# Varying a minibinder against a peroxidase-related enzyme

The target is a peroxidase-related enzyme, or possibly one domain of it. The site spans several helices and their neighboring loops, mixing acidic residues, nonpolar side chains and exposed backbone. The binder is a helical protein of 72 residues. Every structure and binding effect described here is computed rather than measured.

Target sequence: MARVSLVKLEQVDDVIIKDIFDWVTEMEGAVPNHFFVELNFPEFMKAKLGATKVLWSMGELTMPEIQHIGIIVSKHNGCPYCTGAFCTILNYGLQTDEEYVKAFAEKELEVIENQRLKTILEFAVKANLSPKEITDADVEGLRKLGFTDKGIVQIIHVVSDFAAYNRLNLALNTDYDYRDTWREMSFKWSNKSGEPEGDNTRGVLPN

Starting binder: DREAWRRLPLRVRFRIFLLRNRRTILNADDDSVQRVMADFKGLLMRYAKEAGLDDLTPIQQVARIRELAREA

A model of the two together, with the target as the first chain:
Amino acid sequence: MARVSLVKLEQVDDVIIKDIFDWVTEMEGAVPNHFFVELNFPEFMKAKLGATKVLWSMGELTMPEIQHIGIIVSKHNGCPYCTGAFCTILNYGLQTDEEYVKAFAEKELEVIENQRLKTILEFAVKANLSPKEITDADVEGLRKLGFTDKGIVQIIHVVSDFAAYNRLNLALNTDYDYRDTWREMSFKWSNKSGEPEGDNTRGVLPN
Amino acid sequence: DREAWRRLPLRVRFRIFLLRNRRTILNADDDSVQRVMADFKGLLMRYAKEAGLDDLTPIQQVARIRELAREA
Repeated sequence: MARVSLVKLEQVDDVIIKDIFDWVTEMEGAVPNHFFVELNFPEFMKAKLGATKVLWSMGELTMPEIQHIGIIVSKHNGCPYCTGAFCTILNYGLQTDEEYVKAFAEKELEVIENQRLKTILEFAVKANLSPKEITDADVEGLRKLGFTDKGIVQIIHVVSDFAAYNRLNLALNTDYDYRDTWREMSFKWSNKSGEPEGDNTRGVLPN
Repeated sequence: DREAWRRLPLRVRFRIFLLRNRRTILNADDDSVQRVMADFKGLLMRYAKEAGLDDLTPIQQVARIRELAREA
């Protein structure tokens, strides 16, 4: 059960928020509980999702690369909600094979053969867990792939943006409402029971 | 009507995106085109494989979108 109220969509008369919900529905198939938690502070929700939109739409990362970062960061931070969310976006939103997404969530870098993606993910994991341990050599590894200062800064903000979503959903105990496909794996790495709790407002995703 | 829009096939929605935004796509700078693309992010993600946008950086996607808009 979430630790704050879920603000219902019918209580919202804000065009910017409705546009966010259209955007989210396109990517995920429905509006998940996370956004009804965020609606308790709508001014910040608009600013935060605006920043996320820039991080996902501009700069030097591809959208699949961003969602791989989201999955691995969320898993390492023990956020089953967010792990399920970003698996959903990679699978449903980006039309990525379900068995591949399962394998990546489970085995991480072991299934990654693309060297650019592997280097990005190694950097992202380190930046999330041990940012003070990032070295000039780590950054140079990104430059050798063609990243400029803009892209390097973008990677750090992408990691931080995902970690902020992880913190919100963990601290406020947002009820899991993604597919069962992702739930089993997502709860392997958390101290939660894995059973859905509370009032789920989201249905099963379309095929 | 938001519901009517979501019921349209992705191909049709993508064509509407190109036609409605043609002037900006063809004539504005890269940042302006990226902002327009950000407003249709969900559509562009869902249709990426068909449009040849998958595995492209944002600036590469701008180039591809301009190419498609010229052909539309």

1. Is the K41Q variant a stronger binder than the starting design? Result: Yes, it is predicted to be far stronger, and it becomes the running best. On binder helix 3, Lys41 lies against the target's Trp23, Trp56 and Met63 and hydrogen bonds to the Trp56 backbone. Gln41 keeps that bond and the packing with Trp23 and Met63. A fairly long, neutral side chain probably suits these nonpolar neighbors because it can hydrogen bond without burying a charge.

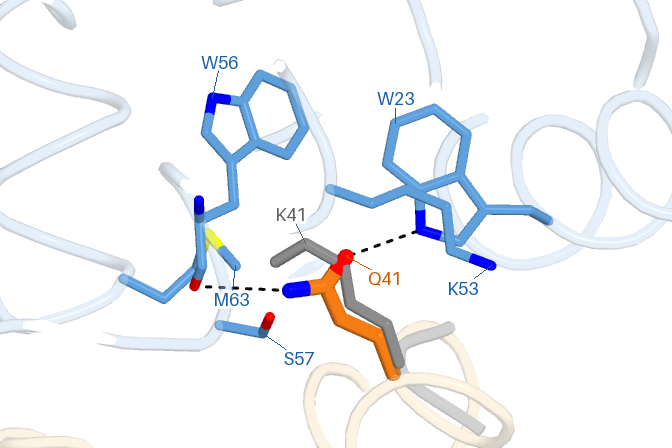
K41Q beside target Trp23, Trp56 and Met63, with the old side chain in gray, the new one in orange and target residues in blue. The close-ups each come from a single predicted structure, whose polar contacts are dashed; some don't hold up in repeat predictions, and the text doesn't count them.

2. Do Q41N and R46I together damage the interface? Result: Yes, predicted binding suffers badly. The shorter Asn41 loses the bond to target Trp56 and only grazes the helix around Trp23. Also on binder helix 3, Arg46 forms a salt bridge with target Glu26 and hydrogen bonds with Tyr92 and Gly93, whereas Ile46 merely rests against Glu26. Either change could account for the drop.

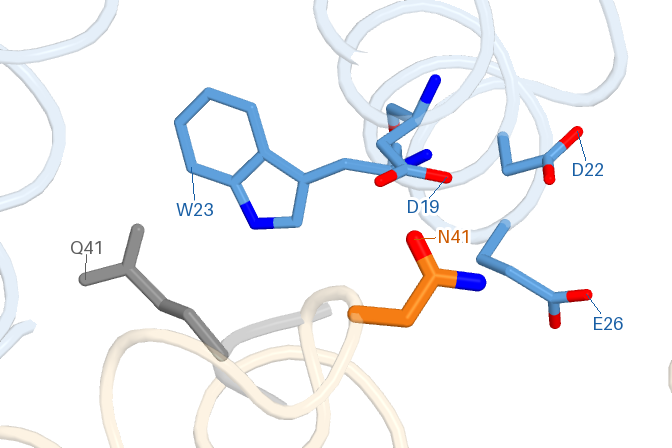
Q41N near target Asp19, Asp22, Trp23 and Glu26, with the old binder laid onto the new pose.

3. Would R2M with R46E hurt how the binder sticks? Result: Yes, the pair is predicted to hurt greatly. Arg2, on binder helix 1, pairs with target Asp22, just as Arg46 pairs with Glu26. The variant cannot be placed reliably, so its contacts are unknown. Removing positive charges and adding a negative one beside an acidic surface is a plausible cause.

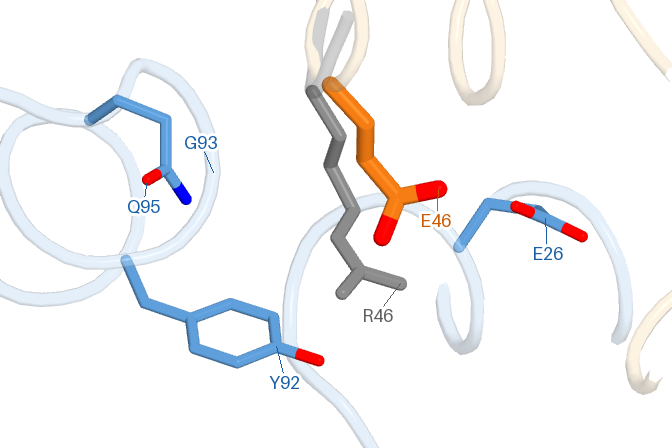
R46E with target Glu26, Tyr92, Gly93 and Gln95.

4. How does R13N fare against the running best? Result: It fares far worse in the prediction. Arg13 reaches from binder helix 2 to form a salt bridge with target Glu26, while the short, neutral Asn13 finds no lasting partner. The binder's Arg46 also loses its bridge to Glu26, which suggests that Arg13 helps hold the surrounding arrangement in place.

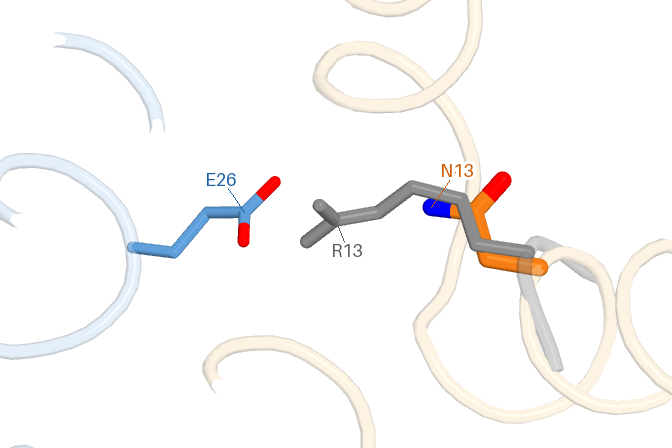
R13N with target Glu26.

5. Does D55G make a stronger binder than the running best? Result: No, it is computed to be weaker. Asp55, in a binder loop, brushes target Thr62 and Pro64, and Gly55 brushes only Thr62. Such faint contacts explain little, though glycine may make the loop too flexible.

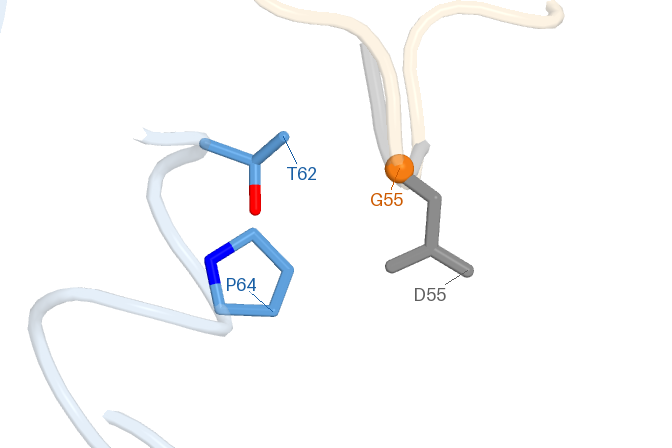
D55G with target Thr62 and Pro64.

6. Is the interface harmed by D31K plus L56F? Result: Yes, binding is expected to suffer. Asp31 on binder helix 3 sits against target Met58, which Lys31 hardly reaches. Binder loop residue 56 only skims target Thr62, whether leucine or phenylalanine. Elsewhere, binder Arg2 gains contact with target Lys18, and binder Arg46 loses its backbone hydrogen bond to Gly93. Neither change can be singled out.

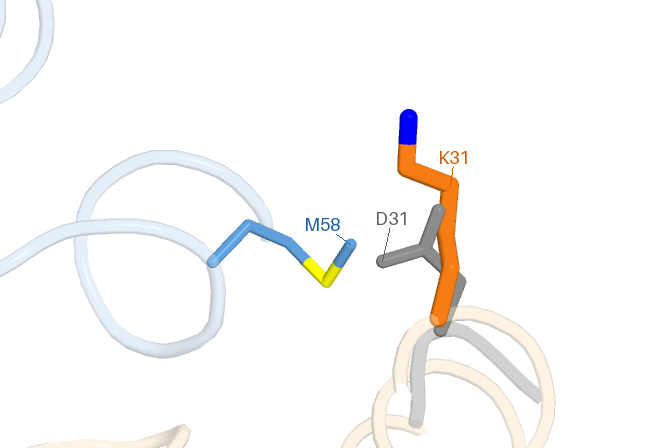
D31K with target Met58.

7. Would E3P and T57S loosen the binder's hold? Result: Yes, a large loss is predicted. Glu3 on binder helix 1 has a marginal contact with target Asn207, which Pro3 lacks. In the binder's loop, Thr57 lightly touches target Glu60, Thr62 and Arg116, and Ser57 retains only Thr62. Binder Arg46 also loses its hydrogen bond to target Tyr92. The direct contacts seem too slight to explain the drop, though proline might disturb the helix.

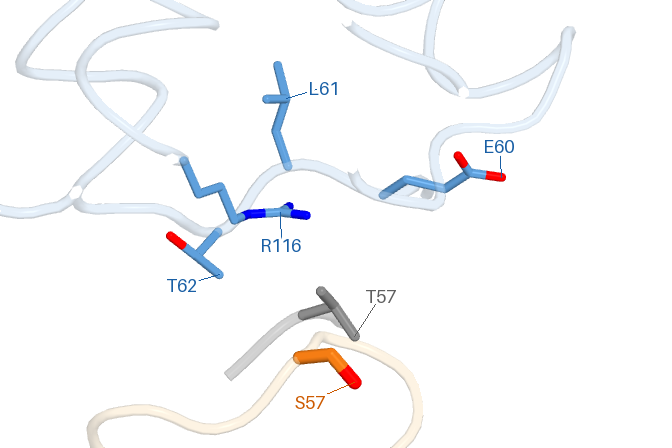
T57S with target Glu60, Thr62 and Arg116.

8. How does R13N combined with A38Q compare with the running best? Result: Its modelled binding is far worse. On binder helix 3, Ala38 scarcely meets target Lys53 and Ser57, while Gln38 rests on Ser57 and hydrogen bonds to it. But binder positions 13 and 46 again lose their salt bridges to target Glu26, as in round 4. Whatever Gln38 offers, it does not make up for R13N.

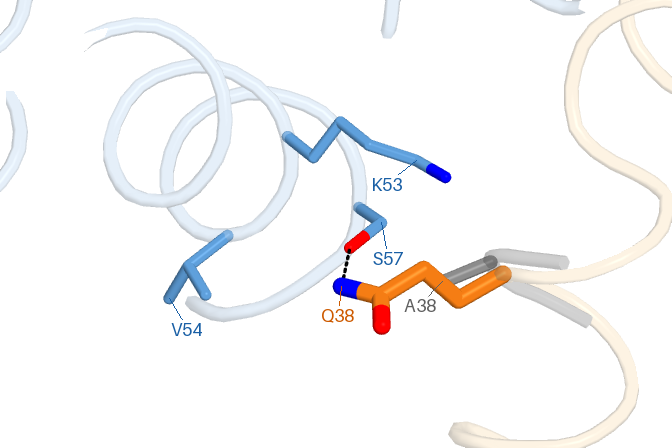
A38Q with target Lys53, Val54 and Ser57.

9. Is P58E a stronger binder than the running best? Result: No, it is predicted to be much weaker. Pro58, on binder helix 4, nestles against target Ser57, Met58 and Gly59. No trustworthy placement emerges for the variant, so any reason is tentative: a flexible, charged glutamate may be a poor substitute for a compact, rigid ring.

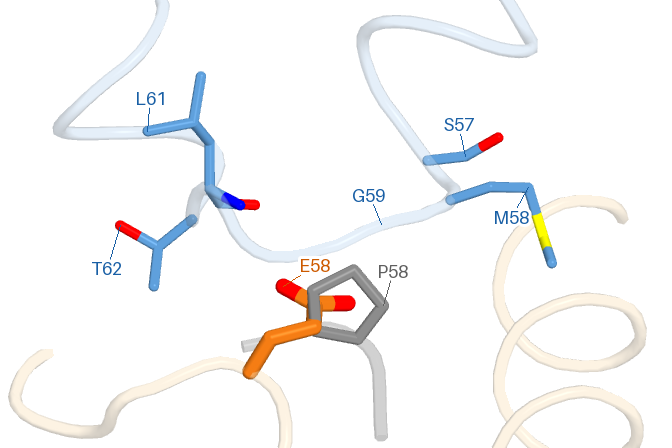
P58E with target Ser57, Met58 and Gly59.

10. Does R46K damage the interface? Result: Yes, computed binding suffers. Lys46 keeps arginine's salt bridge to target Glu26 and its bonds to Tyr92 and Gly93. It even adds a hydrogen bond to the Glu26 backbone and packing with Gln95. The contacts do not explain this outcome, but positive charge alone appears insufficient here.

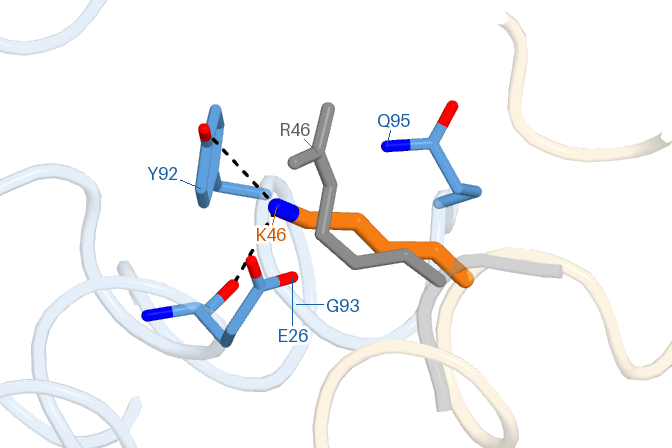
R46K with target Glu26, Tyr92, Gly93 and Gln95.

11. Would A38W with M45W hurt how the binder sticks? Result: No, no real effect is predicted, and the pair is not carried forward. On binder helix 3, Trp38 covers target Lys53, Val54 and Met58, where alanine makes little contact. Met45 lies against target Met27, Met63, Gly93 and Leu94, and Trp45 trades Gly93 for Trp56, Gln67 and Ile89. Meanwhile, binder Gln34 leaves target Met58, and binder Gln41 shifts from Met63 toward Lys53 and Ser57. Gains and losses may cancel.

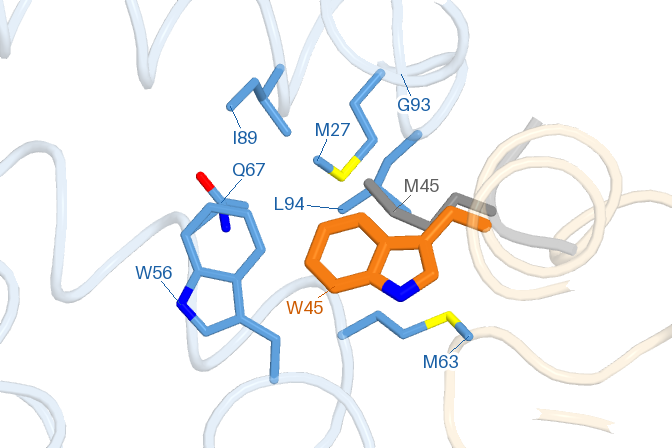
M45W with target Met27, Trp56, Met63, Gln67, Ile89 and Leu94.

12. How does R46W fare against the running best? Result: It is predicted to fare worse. Trp46 still lies on target Tyr92 and Gly93, reaches Leu205, and makes backbone-mediated hydrogen bonds with Met27 and Gln95. However, arginine's salt bridge to Glu26 and hydrogen bond to Tyr92 are gone, and binder Met45 slips off target Met63. The large ring apparently cannot repay those losses.

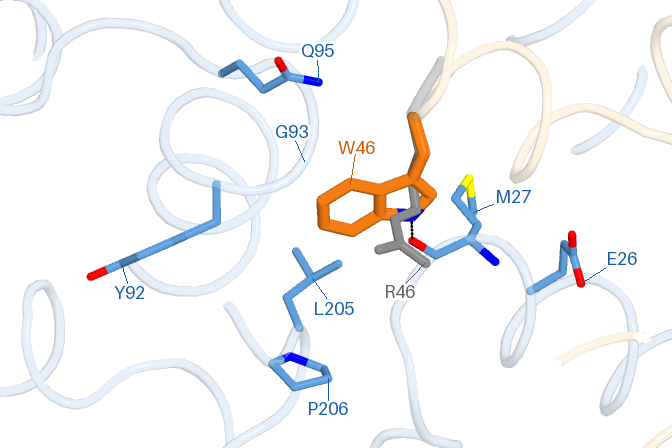
R46W with target Glu26, Met27, Tyr92, Gly93, Gln95 and Leu205.

13. Does R46Y bind more strongly than the running best? Result: No, it is modelled as far weaker. Tyr46 bonds with target Met27 and Gln95 much as tryptophan does, and sits against Met27 and Gly93. It gives up the Glu26 salt bridge, along with both the bond and the packing with Tyr92. Losing Tyr92 may contribute to the steeper fall.

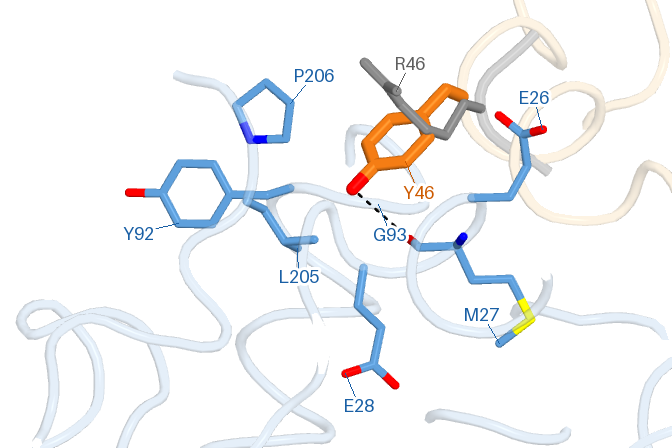
R46Y with target Glu26, Met27, Tyr92 and Gly93.

14. Do M45F and D54R damage the interface? Result: No, predicted binding benefits, and both join K41Q in the running best. Phe45 keeps methionine's contacts with target Met27, Met63 and Leu94, drops Gly93, and adds Trp56 and Ile89. In the binder's loop, Asp54 has no stable partner, whereas Arg54 lies against target Pro64 and hydrogen bonds to Thr96 and the Leu94 backbone. Binder Gln41 leaves target Met63 and gains bonds to Ser57 and the Lys53 backbone, while binder Arg2 picks up Lys18. Fuller nonpolar packing and a newly anchored loop could each help, but this round cannot separate them.

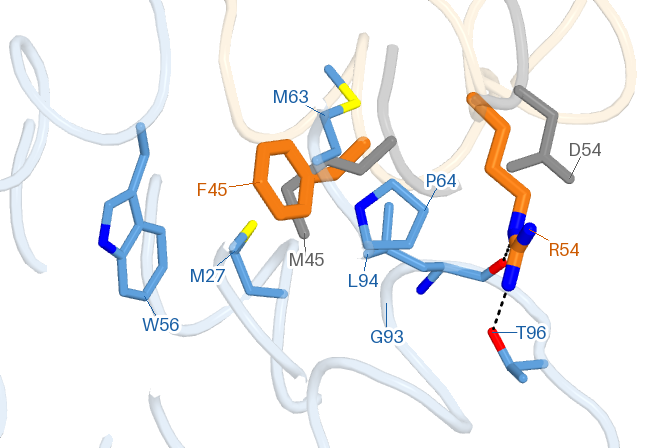
M45F and D54R with target Met27, Trp56, Met63, Pro64, Leu94 and Thr96.

15. Would G42W hurt the binder's grip? Result: Yes, it is predicted to hurt. Gly42 on binder helix 3 makes only glancing contact with target Trp23, Glu26 and Met27, while Trp42 presses against Trp23, Met27 and Trp56. Other gains include a salt bridge from binder Asp39 to target Lys53. Yet binder Gln41 loses its hydrogen bond and packing with Trp23, and binder Arg2 leaves Lys18. The bulky ring probably crowds out a more useful neighbor.

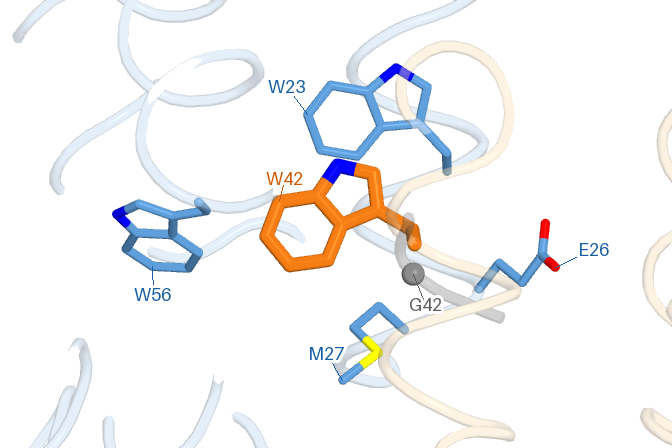
G42W with target Trp23, Glu26, Met27 and Trp56.

16. How does R46Y with P58S compare with the running best? Result: It is computed to fare far worse. Tyr46 touches target Met27, Tyr92 and Gly93 but lacks arginine's salt bridge to Glu26 and its bonds to Tyr92 and Gln95. Binder Ser58 stays against target Met58 and Gly59 and bonds to the Ser57 backbone, but loses proline's packing with Ser57 and Glu60. R46Y is already very costly alone in round 13, so the effect of P58S is unclear.

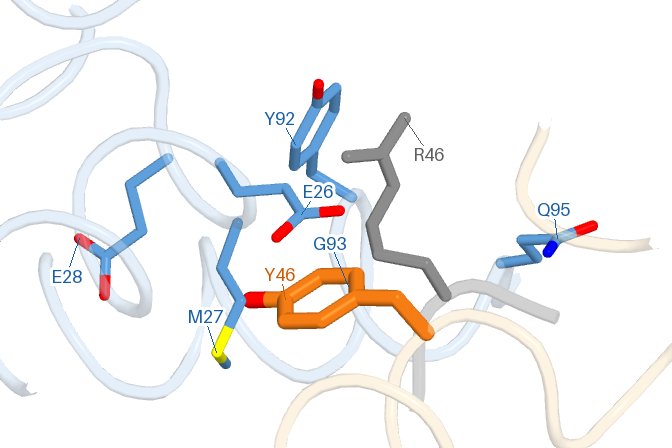
R46Y with target Glu26, Met27, Tyr92, Gly93 and Gln95.

The best design overall comes from round 14. It carries K41Q, M45F and D54R and is predicted to bind far better than the start, with a confidently modelled interface.

Final binder: DREAWRRLPLRVRFRIFLLRNRRTILNADDDSVQRVMADFQGLLFRYAKEAGLRDLTPIQQVARIRELAREA

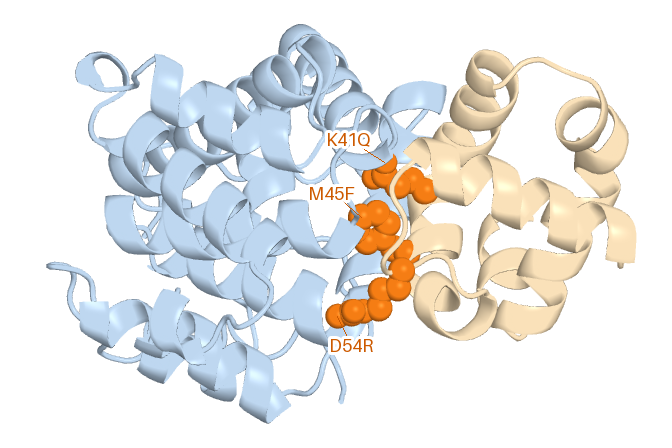
The whole final complex, with the target in pale blue, the binder in pale orange and the side chains that differ from the start as orange spheres.

For this target, the predictions favor arginines facing the acidic helix: binder Arg13 and Arg46 at target Glu26, with Arg2 and Arg6 around Asp22, although those last two are never changed alone. At binder position 41, they favor glutamine, neutral yet long enough to hydrogen bond beside target Trp23. They also favor the combination of an aromatic Phe45, among target Met27, Trp56, Met63, Ile89 and Leu94, and a long, hydrogen-bonding Arg54 reaching target Thr96. A compact Pro58 suits the target's surface from Ser57 to Glu60.

The predictions argue against replacing binder Arg46, even with lysine, and against asparagine at position 13, glycine at 55, glutamate at 58 or tryptophan at 42. Added contact alone does not ensure better predicted binding, and new packing looks most promising when it leaves the interactions of Arg13, Gln41 and Arg46 largely intact.